Interviewer: The target is a bacterial cytochrome c, with this sequence: MKRVMFGVLLASCLPMLAWAEGEKAPEREVMKLAPEHETHVRYEMRGFLVSLQGINEALAKQDFEAVARYARQSGAQAPQAAPRGLGKALPPRFREMGSTTHAAFDQLAVDAATMGDTRVVLEQVSGIMKNCIQCHSAYRFGK

The starting design is an 89-residue minibinder: MSLTEDIRLLILAFKRVEKKRKKGKKSAEEYVRKLFKFFRKKLKKYAKSNNPSDRKLAKKVLKEVKKESKKNDLFDAMRAVLKFAKKLI

In silico complex, binder last:
Amino acid sequence: MKRVMFGVLLASCLPMLAWAEGEKAPEREVMKLAPEHETHVRYEMRGFLVSLQGINEALAKQDFEAVARYARQSGAQAPQAAPRGLGKALPPRFREMGSTTHAAFDQLAVDAATMGDTRVVLEQVSGIMKNCIQCHSAYRFGK
Amino acid sequence: MSLTEDIRLLILAFKRVEKKRKKGKKSAEEYVRKLFKFFRKKLKKYAKSNNPSDRKLAKKVLKEVKKESKKNDLFDAMRAVLKFAKKLI
Repeated sequence: MKRVMFGVLLASCLPMLAWAEGEKAPEREVMKLAPEHETHVRYEMRGFLVSLQGINEALAKQDFEAVARYARQSGAQAPQAAPRGLGKALPPRFREMGSTTHAAFDQLAVDAATMGDTRVVLEQVSGIMKNCIQCHSAYRFGK
Repeated sequence: MSLTEDIRLLILAFKRVEKKRKKGKKSAEEYVRKLFKFFRKKLKKYAKSNNPSDRKLAKKVLKEVKKESKKNDLFDAMRAVLKFAKKLI
């Protein structure tokens, strides 16, 4: 009884192992940035996550002024002084997607402050996260 | 943030409120009222800005807000003010 079950499991595992090894993540465009530029971009990515956490926390309290404040932290006017040459070092589409993401945070801040509606804010958060997904599906850091 | 950028954000916010109105959402009336109040508050702040371009733009748009505030339909007023402001940016 154990031998027959072991033989059947082994036979079914071989196709699964080959199948799993054949299903690799899609290739992404490698961004070869200077260390200072990569560090800054990663800092901005962490900033987006801080804003999203703050927005979610404020929504739980229905504090739409705080929602707007957390959103503005990742808006177009929020970026810290970027290292010289970062704009030229980024692929043009990456730069456009980043600009769109910052603008989406600014739009969320205005909509939260004016409508005070949890559903509207969640729709905006979903749109921002789709930008995150699209960019992270297209690019990676590397050599 | 410049007043030009705030006007662009408010145009998109208003389009979202208009879409809710067309779907019969009763909340759209409250949202346009809040949006109009928010815009007036921003304009008053920019009218005191150290940036001369923002000050001049804000004063022109505030004059139009006062004119359009006489309308019975706040959606018509907001649309007219934003259309006026868009021509200036």

Where do they meet?

Designer: On a mostly helical patch of the target. From the binder's first helix, Leu9 and Leu12 lie against target Gln107, Arg16 pairs with Asp111, and Val17 meets Met115. From its second helix, Tyr31, Lys34, Leu35 and Phe38 cover the target stretch from Ala113 to Asp117. All structures and binding changes here are computed, with nothing measured.

Interviewer: What does p.Arg16Asn + p.Lys34Ser + p.Phe38Gln do to the binder?

Designer: It is predicted to be deleterious, and no reliable pose emerges. In the parent, meaning the best design so far, Arg16 forms a salt bridge with target Asp111, Lys34 rests on Thr114, and Phe38 covers Ala113 and Thr114. The replacements give up charge and nonpolar surface together, so no single mutation can be blamed.

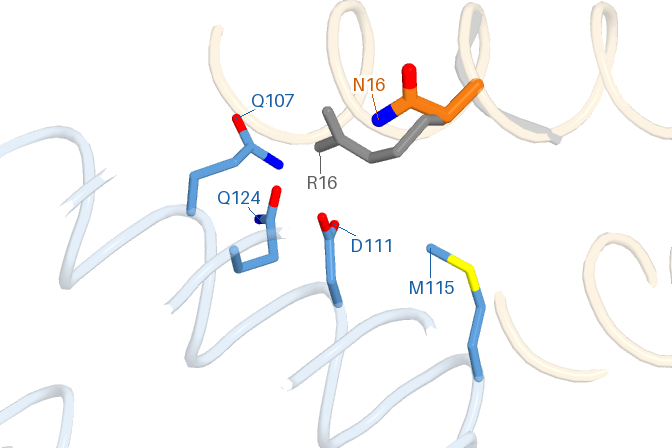
The site of p.Arg16Asn near target Gln107, Asp111 and Met115, with the variant overlaid on the parent's pose, the old side chain gray, the new one orange and target residues blue. Throughout, dashed lines are the polar contacts of just the one model drawn; the text counts only contacts that most of the models share.

Interviewer: And p.Tyr31Met + p.Lys34Glu?

Designer: Computed binding goes down, leaving the placement uncertain. The parent's Tyr31 lies against target Met115 and hydrogen-bonds to Asp117, a bond methionine cannot match. Glu34 also replaces a positive charge over Thr114 with a negative one, which may suit this acidic neighborhood poorly.

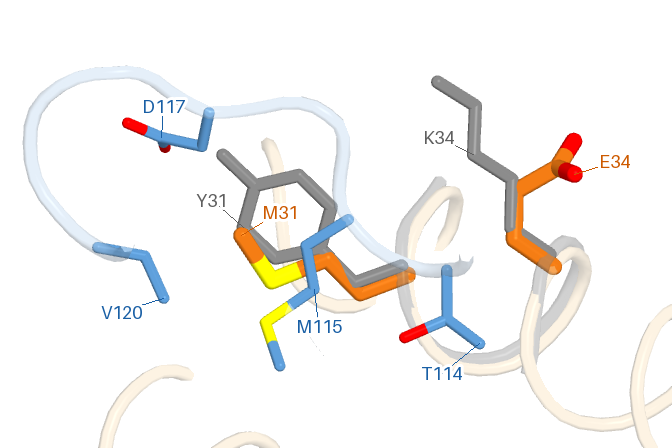
The mutations p.Tyr31Met + p.Lys34Glu, overlaid on the parent's pose beside target Thr114, Met115 and Asp117.

Interviewer: How about p.Glu30Asp alone?

Designer: It underperforms in silico, with no dependable pose. Glu30, in the second helix, has no steady contact with the target, so contacts don't explain this. Aspartate is less suited to helices than glutamate, which is one possible reason.

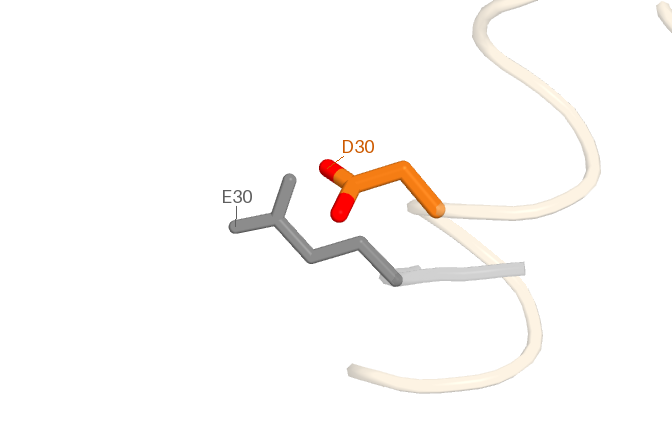
A close-up of p.Glu30Asp, with no target residue near enough to draw.

Interviewer: What happens with p.Met1Gln + p.Arg16Lys + p.Tyr31Val?

Designer: That is predicted to be neutral, so the parent stays. Lys16 keeps the salt bridge to target Asp111 and also leans on Met115. Val31 retains the Met115 contact without the hydrogen bond to Asp117. Gln1 only grazes Asp106, where Met1 sits snugly, and binder Lys34 leaves Thr114. Tyrosine's hydrogen bond thus looks dispensable, at least in this combination.

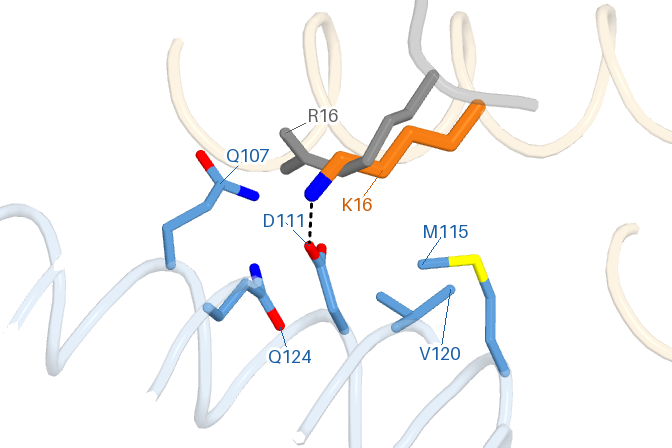
The site of p.Arg16Lys, with target Gln107, Asp111 and Met115.

Interviewer: What about p.Leu9Ser + p.Ala13Gln, both in the first helix?

Designer: The pair is computed to be unfavorable, and the model cannot place it with confidence. In the parent, Leu9 nestles against target Asp106, Gln107 and Val110, with a backbone hydrogen bond to Gln107. Ala13 lightly brushes Val110, Asp111 and their neighbors. Serine may leave a gap, or glutamine may crowd the helix against the target.

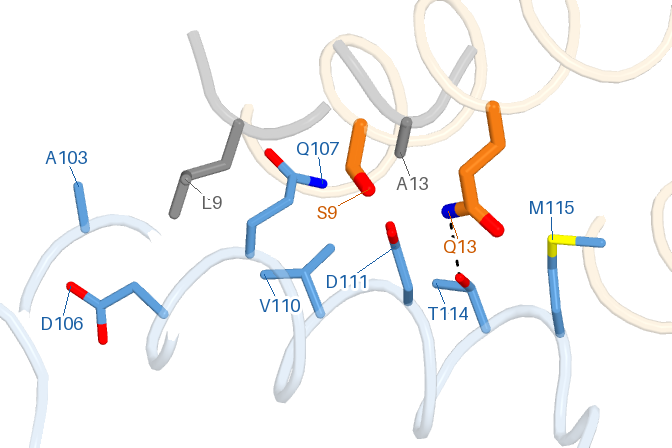
The mutations p.Leu9Ser + p.Ala13Gln, facing target Asp106, Gln107, Val110 and Asp111.

Interviewer: And p.Leu9Ser by itself?

Designer: It is predicted to be damaging too, again without a settled pose. Serine keeps the backbone groups but little of leucine's nonpolar bulk, so lost packing around target Gln107 and Val110 is the likely cause. The effect of Gln13 remains unknown.

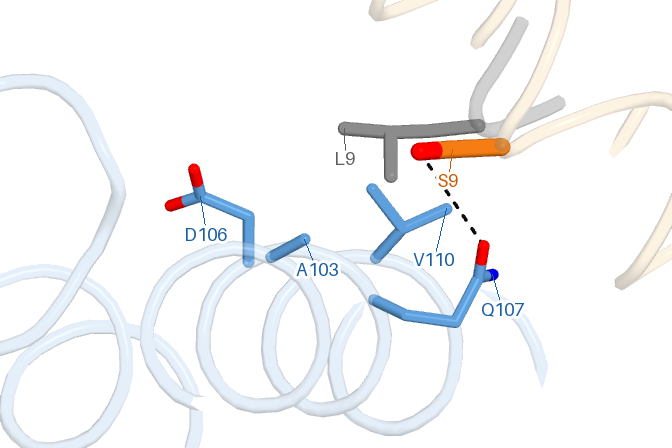
The mutation p.Leu9Ser beside target Asp106, Gln107 and Val110.

Interviewer: How does p.Ser2Asn + p.Tyr31Phe fare?

Designer: It underperforms in silico and has no clear placement. Ser2, in the opening loop, makes no lasting target contact, while Phe31 lacks the hydroxyl that bonds to target Asp117. Yet Val31 lacks it too, in a neutral variant, so that loss is an incomplete explanation, and Asn2 may contribute.

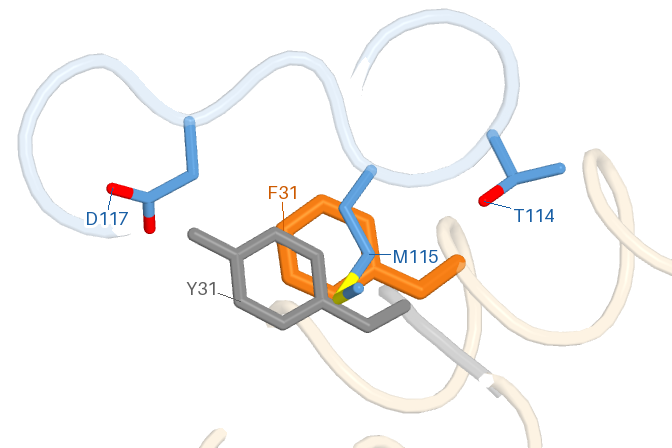
The site of p.Tyr31Phe, with target Thr114, Met115 and Asp117.

Interviewer: What comes of p.Leu12Phe + p.Arg16Val + p.Leu35Phe?

Designer: Computed binding goes down, and no trustworthy pose is found. Valine cannot make Arg16's salt bridge to target Asp111, and rigid rings replace the leucines lying against Gln107 and Thr114. Crowding and lost charge are both plausible, but this step cannot separate them.

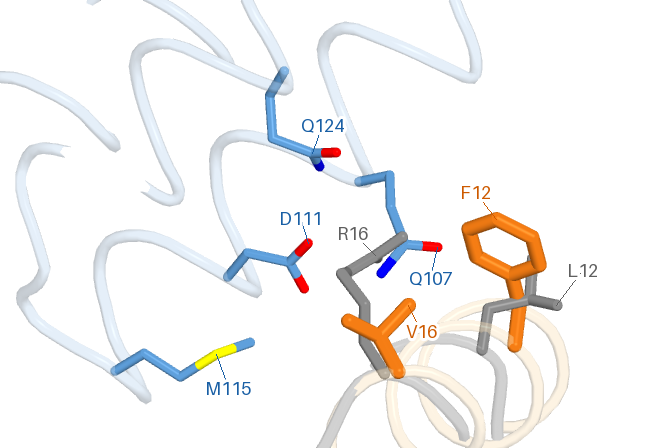
The mutations p.Leu12Phe and p.Arg16Val, overlaid on the parent's pose near target Gln107 and Asp111.

Interviewer: And p.Lys20Leu + p.Ser27Lys?

Designer: This is computed to be favorable and becomes the parent. Lys20 only skims target Val120, and Ser27, Leu20 and Lys27 have no steady target contact, so direct contacts don't account for the gain. Leucine and lysine both suit helices and might steady the binder's fold.

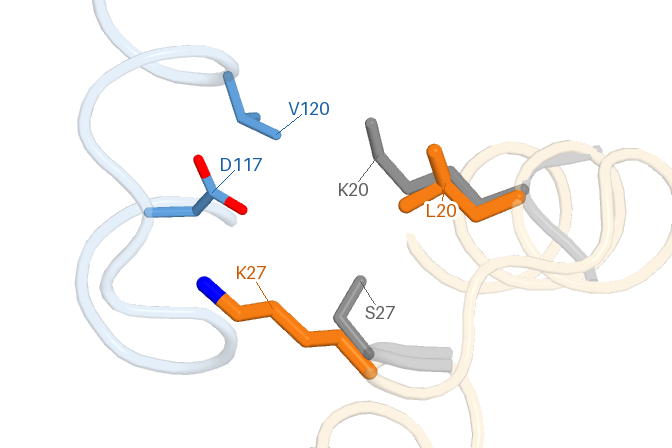
The mutations p.Lys20Leu + p.Ser27Lys, with target Asp117 and Val120.

Interviewer: What does p.Met1Asn do on that parent?

Designer: It is predicted to be deleterious, with the pose left unresolved. Met1 here rests on target Gln77 and Asp106, and the shorter, polar asparagine may fail to reach them. Gln1 appears in a neutral combination on the earlier parent, though, so methionine is not clearly required.

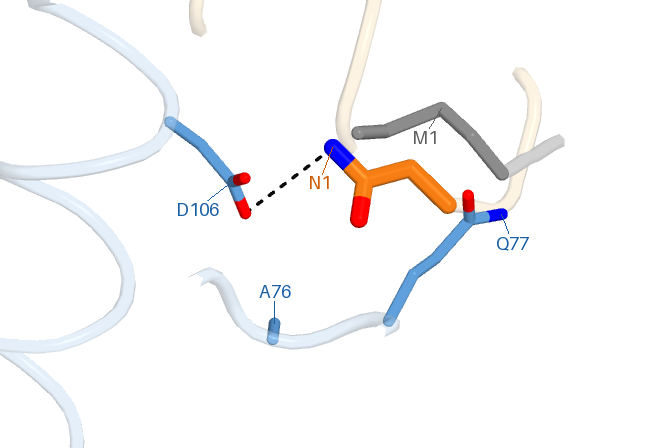
The mutation p.Met1Asn near target Ala76, Gln77 and Asp106.

Interviewer: What about p.Leu10Phe?

Designer: It outperforms the parent in silico by a wide margin and is carried forward. Leu10 hardly reaches target Val110, whereas Phe10 packs against Thr114, and the pose shifts. Binder Ala13 now meets Thr114 too, and Lys27 forms a salt bridge with Glu123. Meanwhile Leu9 lets go of Asp106 and Gln107, and binder Asp6 comes close to the like-charged Glu65. The broad ring probably covers threonine's methyl group well and favors a new seating that outweighs those costs.

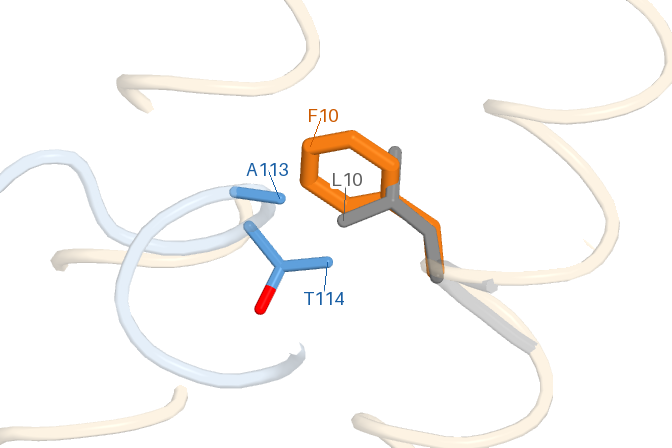
The mutation p.Leu10Phe beside target Ala113 and Thr114, with the old binder overlaid on the new pose.

Interviewer: How does p.Arg40Lys + p.Ala80Gly compare?

Designer: It is predicted to be tolerated, with no real gain, so the parent is unchanged. Neither position, in the second and fourth helices, holds a target contact before or after. Binder Asp6 no longer sits close to target Glu65, which brings no evident net benefit.

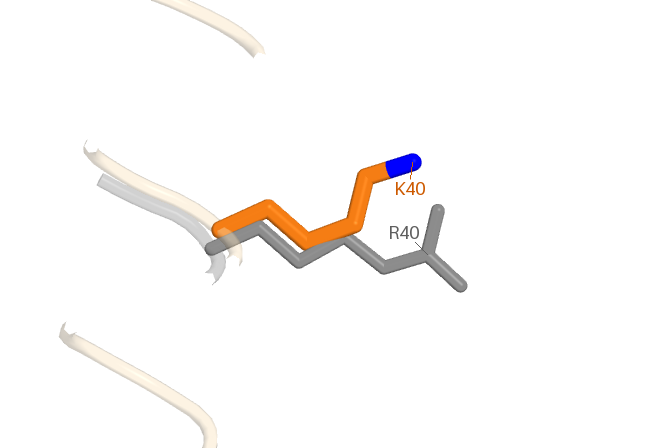
A close-up of p.Arg40Lys, with no target residue within drawing range.

Interviewer: And p.Arg16Asn + p.Phe38Gly + p.Phe39Leu?

Designer: It is predicted to be advantageous and becomes the parent. Asn16 gives up the salt bridge to target Asp111 and merely brushes Gln107. Phe38's spread over Ala113 through Gly116 shrinks to a faint touch of Gly38 on Thr114, while position 39 stays out of contact.

Elsewhere, binder Leu12 gains target Val110 and Tyr31 gains Val120. Asp6 moves away from Glu65, but Glu30 approaches the like-charged Glu123, and Lys42 loses a hydrogen bond to the Ala113 backbone. Removing bulk may let the helices settle better, though no mutation is isolated. Asn16 also appears in the first step, so context evidently matters.

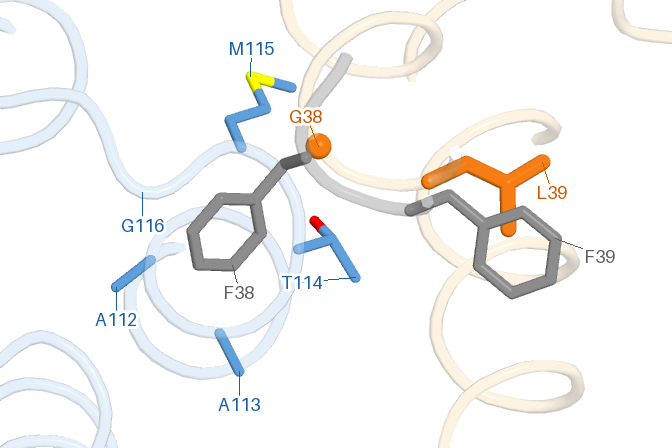
The mutations p.Phe38Gly and p.Phe39Leu, with target Ala112 through Gly116.

Interviewer: What follows from p.Asn16His + p.Val17Ile + p.Lys37Arg?

Designer: Computed binding goes up, and all three are kept. His16 lies against target Gln107 and hydrogen-bonds to Asp111, where Asn16 only grazes the former. Ile17, one carbon larger than valine, turns a slight contact with Met115 into proper packing. Arg37 just reaches Asp117, while Lys37 has no steady partner. The closer fits at 16 and 17 are plausible contributors, but the credit belongs to the set.

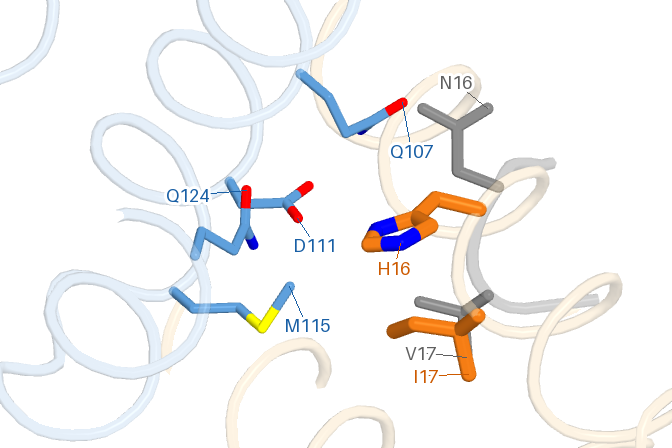
The mutations p.Asn16His and p.Val17Ile, facing target Gln107, Asp111 and Met115.

Interviewer: What about p.Phe10Tyr + p.Leu35Ala + p.Asn50Asp?

Designer: That is predicted to be strongly deleterious. Tyr10 keeps the ring against target Thr114 and adds a hydrogen bond to its backbone, but Ala35 retains only a trace of Leu35's contact with Met115. Position 50, in a loop, stays off the target, and binder Glu30 draws near the acidic Asp117. Lost packing, repulsion or the cost of burying a hydroxyl could each outweigh the new bond.

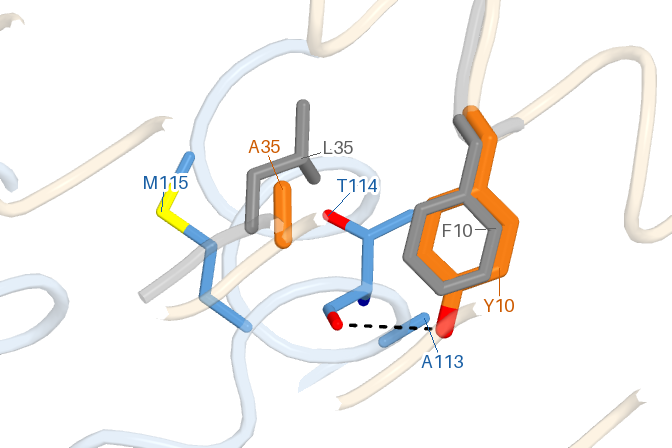
The mutations p.Phe10Tyr and p.Leu35Ala, with target Ala113, Thr114 and Met115.

Interviewer: And p.Phe10Ser + p.Ile17Leu + p.Gly38Phe?

Designer: Computed binding goes down sharply, and there is no credible pose. Serine removes the ring from target Thr114, leucine changes the shape presented to Met115, and Phe38 restores bulk where glycine scarcely touches Thr114. Since Phe38 coexists with Phe10 in an earlier parent, I suspect the serine most, although this step doesn't isolate it.

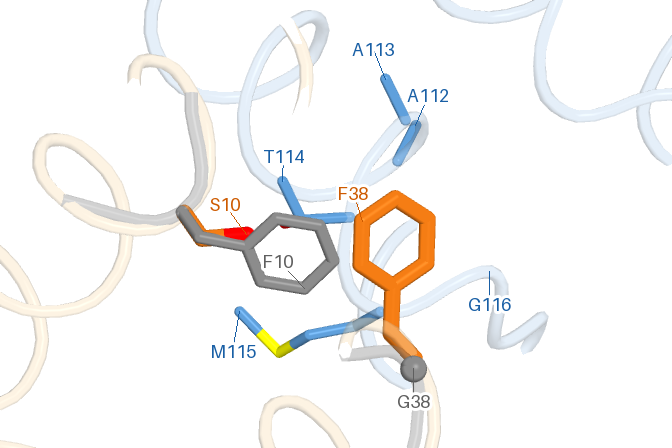
The mutations p.Phe10Ser and p.Gly38Phe, overlaid on the parent's pose along target Ala112 through Gly116.

Interviewer: What does p.Ile17Phe do alone?

Designer: It is computed to be highly unfavorable. Phe17 still packs against target Met115, and binder Lys34 gains Val120. However, Ala13 loses Thr114, His16 loses its hydrogen bond to Asp111, and Tyr31 loses Met115. The ring seems too large here, keeping its own contact while prying its neighbors away.

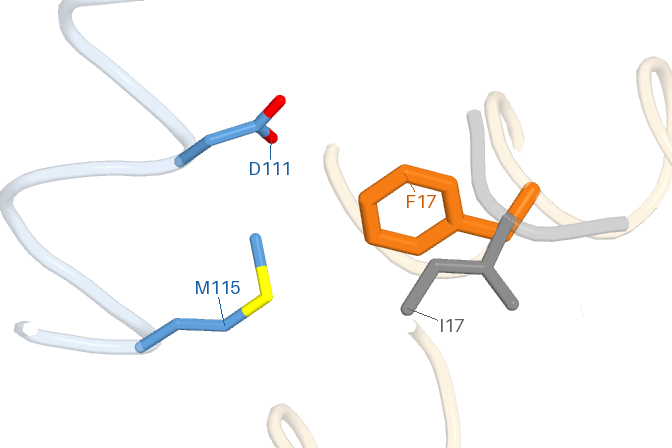
The mutation p.Ile17Phe beside target Asp111 and Met115.

Interviewer: And p.Phe10Gln?

Designer: It underperforms badly in silico, with no convincing placement. A flexible, polar amide replaces the flat nonpolar ring on target Thr114. As this is the only mutation, it supports the inference that Phe10's packing anchors this pose.

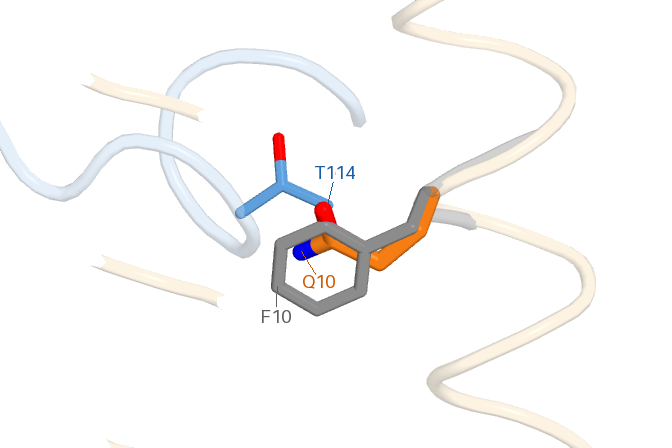
The mutation p.Phe10Gln, overlaid on the parent's pose at target Thr114.

Interviewer: Which design comes out best overall?

Designer: The parent established by p.Asn16His + p.Val17Ile + p.Lys37Arg. Relative to the start, it carries p.Leu10Phe + p.Arg16His + p.Val17Ile + p.Lys20Leu + p.Ser27Lys + p.Lys37Arg + p.Phe38Gly + p.Phe39Leu. It far outperforms the starting design in silico, and its interface is predicted with confidence.

Its sequence is: MSLTEDIRLFILAFKHIEKLRKKGKKKAEEYVRKLFRGLRKKLKKYAKSNNPSDRKLAKKVLKEVKKESKKNDLFDAMRAVLKFAKKLI

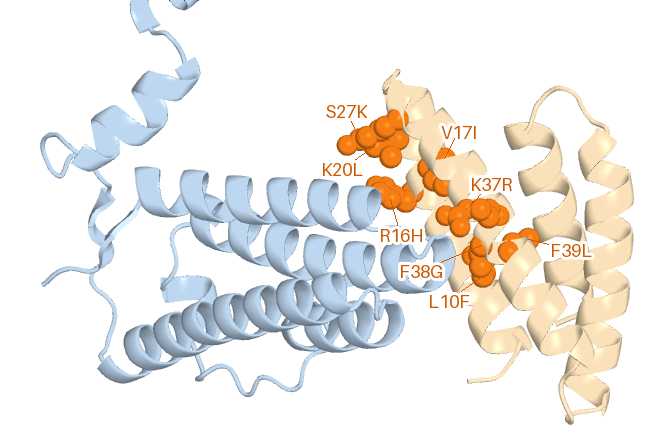
The whole final complex, with the target pale blue, the binder pale orange and side chains that differ from the start as orange spheres.

Interviewer: So what does this target want from a binder?

Designer: The predictions favor well-fitted nonpolar packing on target Thr114 and Met115. Thr114 takes a phenylalanine ring at binder position 10, with the small Ala13 alongside. Met115 takes a medium-sized branched side chain, Ile17, together with Tyr31 and Leu35. Binder Leu12 on Val110 and Tyr31 on Val120 extend that patch, and position 38 can be as small as glycine.

Around it, the favored design offers hydrogen-bond donors and positive charges to the target's acids: His16 to Asp111, Tyr31 to Glu123, Lys34 to Asp117, and Lys42 to Glu65. Binder Glu30 remains close to Glu123, but shortening it to aspartate is unfavorable in the starting design's model.

The predictions argue against swapping the ring at 10 for a polar side chain, placing a bulky ring at 17, or shrinking Leu9 to serine in the original pose. They also warn against judging a mutation by its own contacts alone, since what its neighbors gain or lose may matter more.